Client: What is the starting design, and how does it sit?

Consultant: It is an antibody Fv against a MaoC family dehydratase from Alphaproteobacteria.

Target: MPAVDRAYVGHRFRPVAAVVEPRRLHAFFKAIGETNPAVIDPDESGLVAIPPTYLFCLEMLDADNPFGFVEEIGIGIGDILHADQSFTYHRPVHVGDRLTFQARVSDIFDKKNGQLTFVIQHVAVTDQNGRLAAEIRRTFVIKQEAPLQ

Starting design: VH: QVQLLESGGKLVKPGGSLRLSCAASGFTFRDYEMIWIRQAPGKGLEWISYINRFNKYKIYADSLMGRFTISRDNAKNSLYLQMNSLRTEDTAVYYCARLVNETEDDPSDKLYIDHWGQGTLVTVSS VL: DIVMTQSPLSLPVTPGEPASISCRSSQSLQDFDGVNFLEWYLQKPGQSPQLLIYLASNRASGVPDRFSGSGSGTDFTLKISRVEAEDAGVYYCMQLFLLPDTFGGGTKVEIK

Backbone model:
Amino acid sequence: MPAVDRAYVGHRFRPVAAVVEPRRLHAFFKAIGETNPAVIDPDESGLVAIPPTYLFCLEMLDADNPFGFVEEIGIGIGDILHADQSFTYHRPVHVGDRLTFQARVSDIFDKKNGQLTFVIQHVAVTDQNGRLAAEIRRTFVIKQEAPLQ
Amino acid sequence: QVQLLESGGKLVKPGGSLRLSCAASGFTFRDYEMIWIRQAPGKGLEWISYINRFNKYKIYADSLMGRFTISRDNAKNSLYLQMNSLRTEDTAVYYCARLVNETEDDPSDKLYIDHWGQGTLVTVSS
Amino acid sequence: DIVMTQSPLSLPVTPGEPASISCRSSQSLQDFDGVNFLEWYLQKPGQSPQLLIYLASNRASGVPDRFSGSGSGTDFTLKISRVEAEDAGVYYCMQLFLLPDTFGGGTKVEIK
């Protein structure tokens, strides 16, 4: 199997925009069974802050092709062994905010003697004022054949 | 040696159209993302457009208001900028530039501009 | 858009003396791995810009050791330890962290 091309490091993806809508967020809380008033009720500003996992839902719901960015760099969905995310927050995000997701490939490296390829995606999340609100580190672990000797 | 050579800059009237070309040589053009940058006379540098390796995912400065289109032909090692509805404020030297997403010896590659063309002058005047 | 502010706007320098140029961004250029997406360019009179420093502190190939870049986050500095006549020109910083990519206004270095 061909390795993921390291020339993709630094590759920029098409930005995705999404609005934090109150009805979508309420439906999300209901779907995950979230009932904690500290999470679901408005804060002191009168606005509901969003949980980290909702950023991912926003990015995926409004994208033209939610899997397009893995395919764009030559990754078959069937070759993905694992995918995870971690979030770094800089500013709170509330209902009504307009968010822009700017993704790039930040690193590609191998582990387990070339059996696994790791692809790291950096996603910058900016608000309607262009200010960085969050960063998402998205990790894909890709299976590949053992290296030839 | 890496070379980027812009052409097509000339005097045009406001409302006119013009196509700029950037001929690439000395490297595998299809492996590099490309940008256009302009510099008005006596002014600083302004990024105007970006294109990925595949003639897809094209991004423009808001100041262009949809009037410009970037494209590339990897078979001809060429980058293009189609400029429509030209205005006097579009008068500038236009540069093509190569983005690098890795260094030869550094596997943790980063994004930067390493080469600029010599520029082509576009003058928009009555 | 990320605003890039350079100072000084003009910098007359005696040959052999050090020079220092500041670049400040309106928000951090540092990603979650600590990488700063800040570039420095020199545009010599009558020429196109050429890369000096990438990722805040790395000298591009062929750039003399007298050039160095430092800083992180929002505050960056280009230093020339001993200015030579060939260093005259306009120096620009640029960020590549967020689209659109944006440039500083430039610093004109003049040899006295």
């Amino acid at each position: 199997m061909p390795a993921v091309d390291r020339a993709y490091v630094g590759h920029r993806f098409r930005p995705v925009a999404a609005v934090v809508e109150p009805r979508r967020l309420h439906a999300f809380f209901k779907a995950i069974g979230e009932t904690n008033p500290a999470v679901i009720d408005p804060d002191e500003s009168g606005l509901v802050a969003i949980p980290p996992t909702y950023l991912f839902c926003l990015e995926m719901l409004d994208a033209d092709n939610p899997f397009g960015f893995v395919e764009e760099i030559g990754i078959g969905i069937g070759d993905i062994l694992h995918a995870d995310q971690s979030f770094t927050y800089h500013r709170p995000v509330h209902v009504g905010d307009r968010l822009t997701f700017q993704a790039r490939v930040s690193d590609i490296f191998d582990k387990k003697n070339g059996q696994l390829t790791f692809v790291i995606q950096h996603v910058a999340v900016t608000d309607q004022n262009g200010r960085l609100a969050a960063e998402i580190r998205r990790t894909f672990v890709i299976k590949q054949e053992a290296p030839l000797q | 040696q890496v070379q980027l050579l812009e052409s097509g800059g000339k005097l045009v009237k406001p409302g006119g159209s013009l196509r700029l070309s950037c001929a690439a040589s000395g490297f595998t053009f299809r492996d590099y993302e490309m940008i256009w940058i302009r510099q008005a006379p006596g002014k600083g540098l302004e990024w105007i457009s970006y294109i990925n390796r595949f003639n897809k995912y094209k991004i423009y400065a808001d100041s262009l208001m949809g009037r410009f289109t970037i494209s590339r032909d990897n078979a001809k090692n060429s980058l293009y900028l189609q400029m429509n509805s030209l205005r006097t404020e579009d008068t500038a030297v236009y540069y093509c530039a190569r983005l690098v997403n890795e260094t030869e010896d550094d596997p943790s590659d980063k994004l930067y501009i390493d080469h600029w063309g010599q520029g082509t002058l576009v003058t928009v005047s009555s | 858009d990320i605003v890039m502010t350079q100072s000084p706007l003009s910098l007359p320098v005696t040959p052999g003396e050090p020079a220092s140029i500041s670049c400040r961004s309106s928000q951090s250029l540092q990603d979650f791995d600590g990488v700063n997406f800040l570039e420095w360019y020199l545009q010599k009179p009558g020429q196109s810009p050429q890369l000096l420093i990438y990722l805040a502190s790395n000298r591009a190939s062929g750039v003399p050791d007298r050039f160095s870049g430092s800083g992180s986050g929002t505050d960056f500095t280009l230093k020339i330890s001993r200015v030579e006549a060939e260093d005259a020109g306009v120096y620009y910083c640029m960020q590549l962290f967020l689209l659109p990519d944006t440039f500083g206004g430039g610093t004109k270095v003049e040899i006295k």

H: and L: mark the binder's heavy and light chains, numbered sequentially; unprefixed residues are the target's. The heavy chain mainly covers Asp5 to Pro15, while the light chain lies across strands bearing Arg104, His122 and Arg137. Both reach Arg12. Every structure and effect on binding here is a computational prediction, not a measurement.

Client: H:Glu33 hydrogen-bonds to His11, and L:Asp31 forms a salt bridge with Arg104. How would you characterise the impact of H:Glu33→Thr with L:Asp31→Tyr on the bound state?

Consultant: It is predicted to be greatly destabilised, with no reliable pose. Threonine may fall short of His11, and tyrosine cannot balance the arginine's charge.

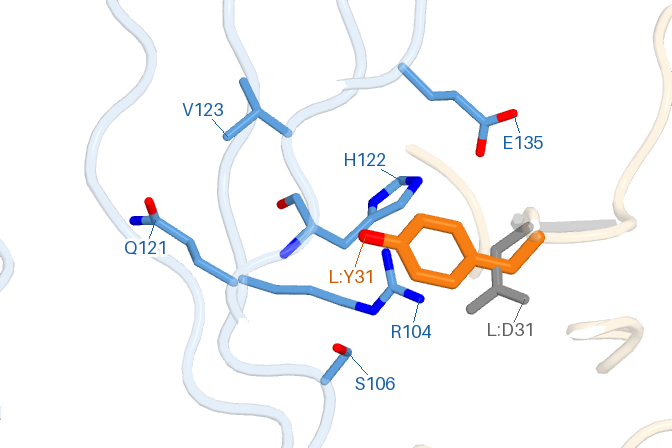
L:Asp31→Tyr overlaid on the baseline pose near Arg104 and His122, with the old side chain gray, the new orange and target residues blue. Throughout, dashed lines are the polar contacts of just the one model drawn; the text goes by what most predictions agree on, which may be fewer bonds.

Client: H:Tyr57 packs against Arg14 and Glu72, hydrogen-bonding to the latter; L:Asp33 pairs with Arg137; L:Leu98 rests on Thr126. Say what H:Tyr57→Asp, L:Asp33→Glu and L:Leu98→Trp do to the interaction.

Consultant: They loosen it sharply in the prediction, leaving the placement uncertain. Aspartate could repel Glu72, and tryptophan could crowd Thr126.

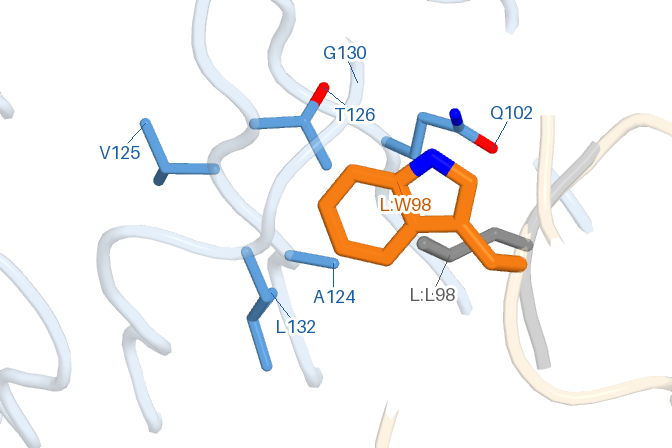
L:Leu98→Trp overlaid on the baseline pose near Ala124, Thr126 and Leu132.

Client: H:Glu102 grazes Arg6 and Ala7, and L:Gln30 grazes Glu135. Do H:Glu102→Gln and L:Gln30→Pro make the binder bind better?

Consultant: No, it is predicted to bind worse, without a clear pose. Such faint contacts explain little, though proline might distort its loop.

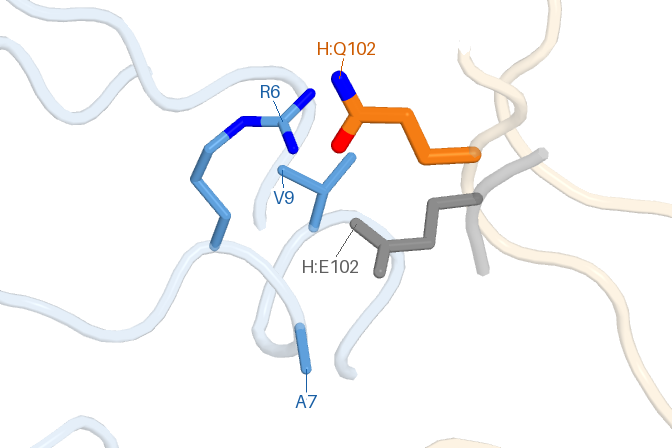
H:Glu102→Gln beside Arg6, Ala7 and Val9.

Client: L:Leu99 lies against Arg12, its backbone hydrogen-bonding to Gln102, and L:Asp101 salt-bridges Arg12. True or false: with L:Leu99→Thr and L:Asp101→Val, the variant no longer binds as well as the baseline.

Consultant: True, it is expected to bind far less well, and no dependable pose emerges. Arg12 probably loses both hydrophobic cover and a countercharge.

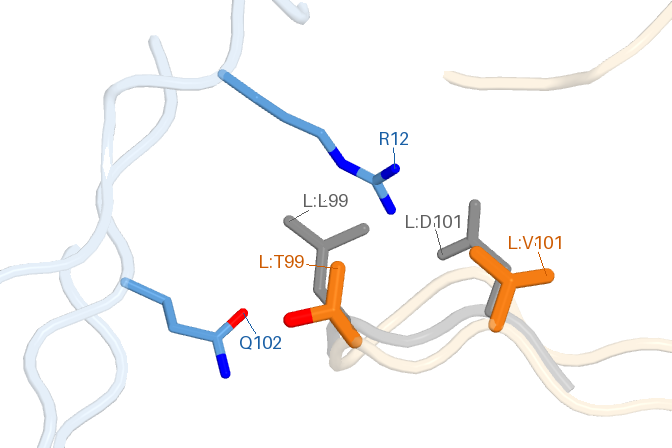
L:Leu99→Thr and L:Asp101→Val overlaid on the baseline pose near Arg12 and Gln102.

Client: H:Tyr50 leans on Arg12. L:Phe32 contacts His122, Glu135, Ile136 and Arg137, with a backbone hydrogen bond to Glu135. Tell me what H:Tyr50→Met and L:Phe32→Pro do to affinity.

Consultant: They lower predicted affinity, and the pose is unresolved. Proline covers less surface and constrains the backbone, possibly upsetting the Glu135 bond; losing the tyrosine ring may also matter.

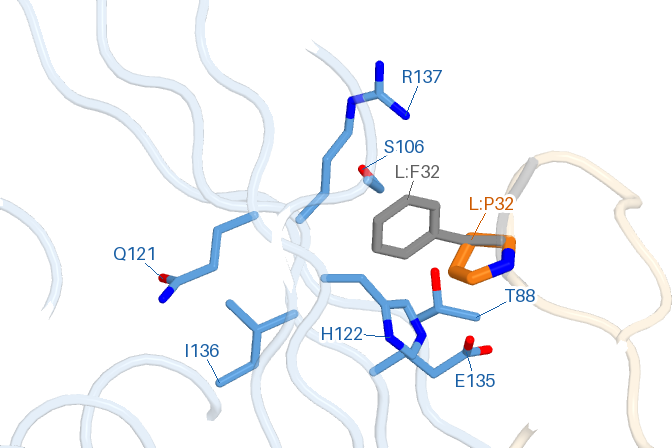
L:Phe32→Pro overlaid on the baseline pose near His122, Glu135 and Arg137.

Client: H:Pro107 only brushes Arg6 and Asp107, while L:Asp101 has its Arg12 salt bridge. Can I order H:Pro107→Tyr with L:Asp101→Thr without worrying about losing binding?

Consultant: No, predicted binding drops steeply, with no trustworthy pose. Threonine cannot replace the charge, and removing proline may reshape CDR-H3.

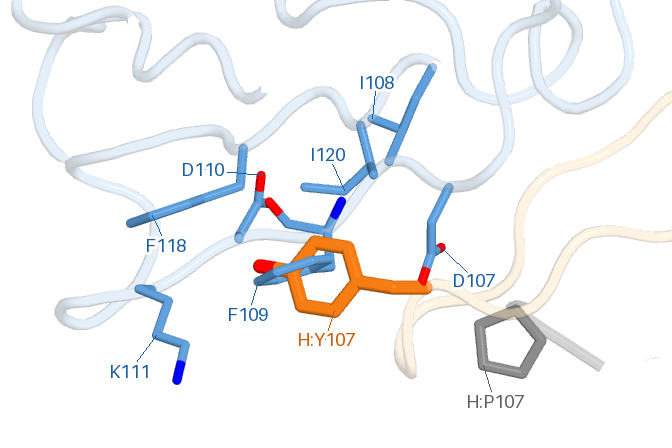
H:Pro107→Tyr overlaid on the baseline pose near Asp107, Phe109 and Phe118.

Client: L:Phe37 packs against Arg104, and L:Leu99 meets Arg12 and Gln102. How do L:Phe37→Met and L:Leu99→Ser affect the bound state?

Consultant: It is strongly destabilised in the model, and the placement is doubtful. Both arginines may lose support, since a flat ring and a branched hydrocarbon each pack well along arginine.

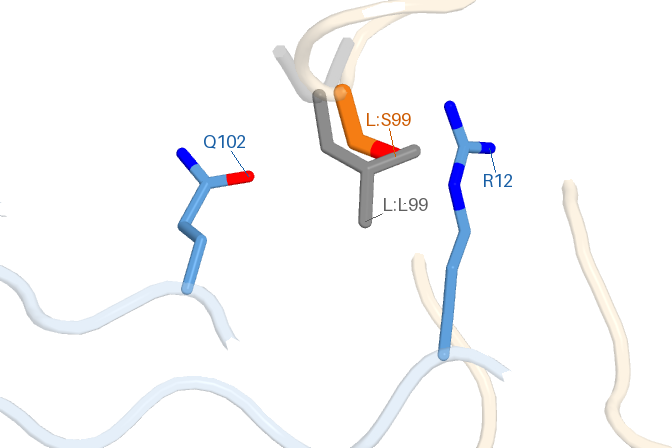
L:Leu99→Ser overlaid on the baseline pose near Arg12 and Gln102.

Client: H:Tyr50 and L:Asp101 engage Arg12, and H:Asn52 sits against His11. Say what H:Tyr50→Phe, H:Asn52→Ile and L:Asp101→Ser do to the interaction.

Consultant: They are predicted to loosen it greatly, without a settled pose. The missing charge is again a suspect, though two other polar groups disappear with it.

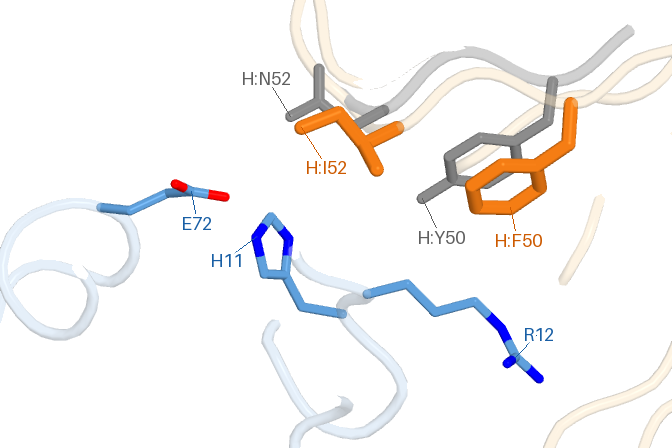
H:Asn52→Ile and H:Tyr50→Phe near His11, Arg12 and Glu72.

Client: H:Tyr57 touches Arg14 and Glu72, and L:Phe32 spans His122 and Glu135 to Arg137. Do H:Tyr57→Gln and L:Phe32→Met improve binding?

Consultant: Yes, predicted binding goes up substantially, and this variant becomes the baseline. The pose shifts. H:Gln57 packs against His11 and hydrogen-bonds to the Arg12 backbone. L:Met32 keeps the Glu135 backbone bond and trades Ile136 for Thr88. H:Asn52 gains a hydrogen bond to His11, H:Glu33 switches to that residue's backbone, and H:Arg53 loses its Asp5 salt bridge. Flexible, uncharged side chains may allow a closer fit, but neither substitution can be credited alone.

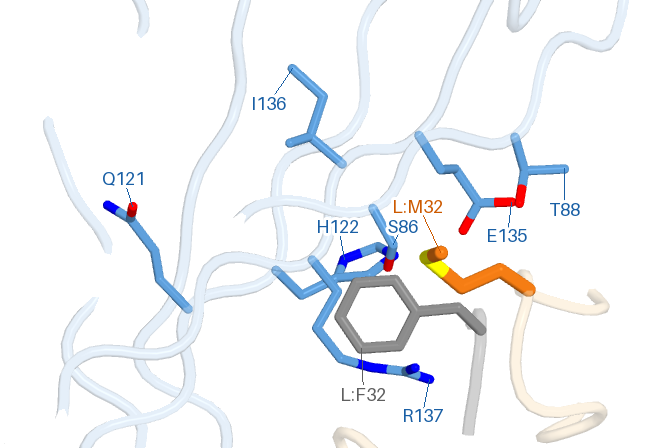
L:Phe32→Met among Thr88, His122, Glu135 and Arg137.

Client: Now H:Asn52 hydrogen-bonds to His11, H:Arg53 bonds to the Ala7 and Val9 backbone, and H:Asp109 salt-bridges Arg104 and touches Ser106. True or false: with H:Asn52→Ser, H:Arg53→Leu and H:Asp109→Ser, it no longer binds as well as the baseline.

Consultant: False; it is predicted to bind better, so all three carry forward into the new baseline. Both serines make only faint contact, while H:Leu53 packs against Ala7 and Tyr8. H:Lys56 reaches Glu72, and H:Asp31 meets Ala7, though close to the like-charged Asp5. Leucine plausibly suits this nonpolar patch, but with several polar bonds gone, the contacts only partly explain the gain.

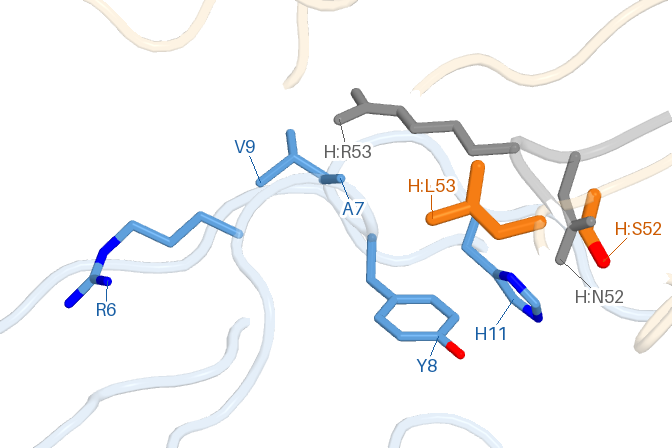
H:Arg53→Leu and H:Asn52→Ser beside Ala7, Tyr8 and His11.

Client: H:Leu53 covers Ala7 and Tyr8, and L:Gln27 hydrogen-bonds to the backbone of Gly130 and Leu132. Tell me what H:Leu53→Tyr and L:Gln27→Val do to affinity.

Consultant: They lower computed affinity considerably, leaving no convincing pose. Valine's side chain cannot make those hydrogen bonds, and tyrosine may be too wide for the patch.

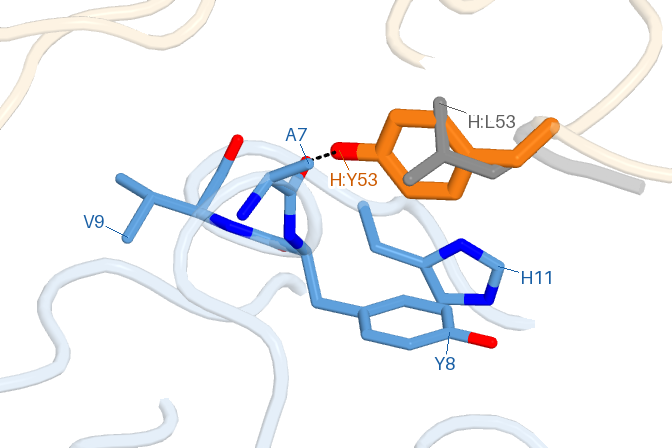
H:Leu53→Tyr near Ala7, Tyr8 and Val9.

Client: H:Tyr50 packs against Arg12 and bonds to its backbone, H:Ser109 skims Arg104 and Ser106, and L:Asp101 pairs with Arg12. Can I order H:Tyr50→Met, H:Ser109→Ala and L:Asp101→Asn without risking binding?

Consultant: No, binding is expected to fall a long way. H:Met50 still packs against Arg12 but lacks the hydrogen bond, H:Ala109 has no lasting contact, and L:Asn101 hardly reaches Arg12. A new salt bridge from H:Lys110 to Asp107 does not compensate. Asparagine is close to aspartate in shape, which suggests the charge matters.

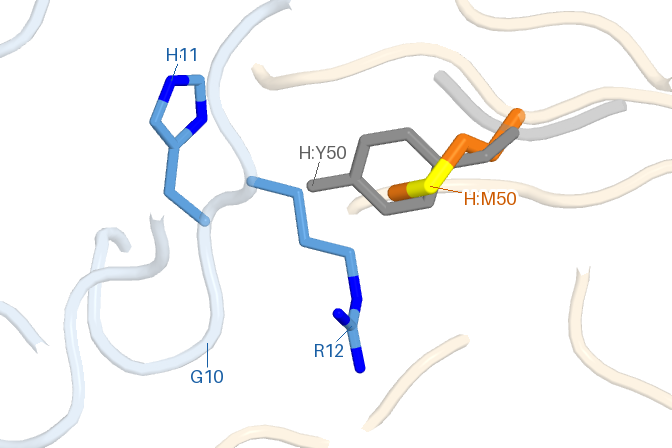
H:Tyr50→Met beside Gly10, His11 and Arg12.

Client: H:Asp31 touches Ala7 near Asp5, L:Phe37 rests on Arg104, and L:Leu99 now packs against Pro15 while keeping its Gln102 bond. What is the impact of H:Asp31→Val, L:Phe37→Trp and L:Leu99→Phe on the bound state?

Consultant: It is predicted to be heavily destabilised, with the pose in doubt. The larger rings may crowd the interface, outweighing any relief of repulsion with Asp5.

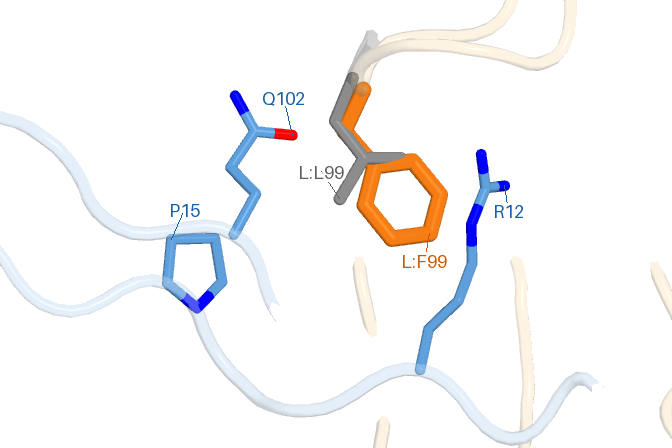
L:Leu99→Phe near Arg12, Pro15 and Gln102.

Client: H:Glu33 bonds to the His11 backbone, L:Gln27 to the Gly130 and Leu132 backbone, and L:Phe97 lies against Leu132. Say what H:Glu33→Tyr, L:Gln27→Tyr and L:Phe97→Arg do to the interaction.

Consultant: They loosen the modelled interaction. H:Tyr33 packs against and hydrogen-bonds to His11, and L:Arg97 salt-bridges Glu135. However, L:Tyr27 merely skims Gly130 to Leu132, and H:Gln57 loses Phe13 and a bond to the Arg14 backbone. The lost backbone bonds and Leu132 packing probably outweigh the additions.

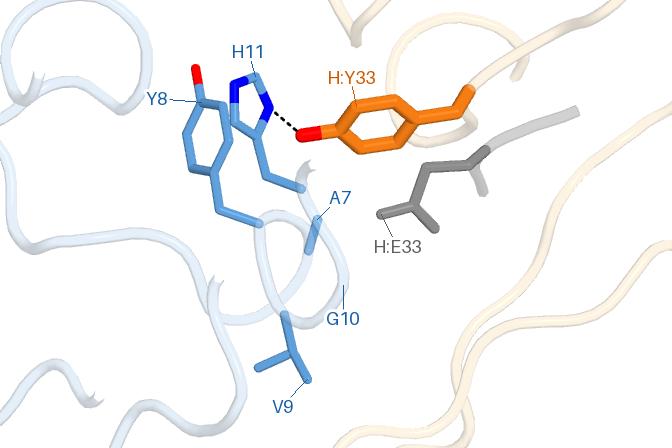
H:Glu33→Tyr near Val9, Gly10 and His11.

Client: Which design comes out best overall?

Consultant: The one carrying H:Asn52→Ser, H:Arg53→Leu, H:Tyr57→Gln, H:Asp109→Ser and L:Phe32→Met. It is predicted to bind far better than the start, with moderate confidence in its interface.

Final design: VH: QVQLLESGGKLVKPGGSLRLSCAASGFTFRDYEMIWIRQAPGKGLEWISYISLFNKQKIYADSLMGRFTISRDNAKNSLYLQMNSLRTEDTAVYYCARLVNETEDDPSSKLYIDHWGQGTLVTVSS VL: DIVMTQSPLSLPVTPGEPASISCRSSQSLQDMDGVNFLEWYLQKPGQSPQLLIYLASNRASGVPDRFSGSGSGTDFTLKISRVEAEDAGVYYCMQLFLLPDTFGGGTKVEIK

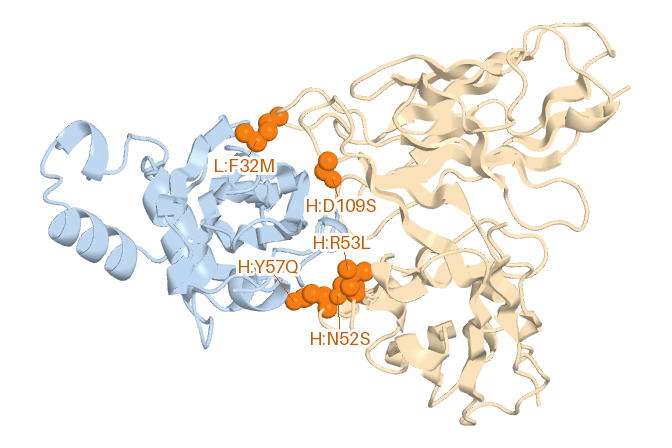
The final complex, with the target pale blue, the binder pale orange and side chains that differ from the start as orange spheres.

Client: What does this target want from a binder?

Consultant: The predictions favor acids facing its arginines: L:Asp31 at Arg104, L:Asp33 at Arg137 and especially L:Asp101 at Arg12, where every neutral replacement accompanies a large loss. They favor hydrogen-bonding side chains along exposed backbone: H:Glu33, H:Tyr50 and H:Gln57 from His11 to Arg14, and L:Gln27 at Gly130 and Leu132. Packing appears best served by medium hydrophobic residues, namely H:Leu53 on Ala7 and Tyr8, L:Met32 by His122 and L:Leu99 on Pro15, plus L:Phe37 against Arg104.

They disfavor proline at L:30 or L:32, tryptophan at L:37 or L:98, an acid at H:57, and shrinking or enlarging L:Leu99. Because every variant combines substitutions, each single-position preference remains an inference.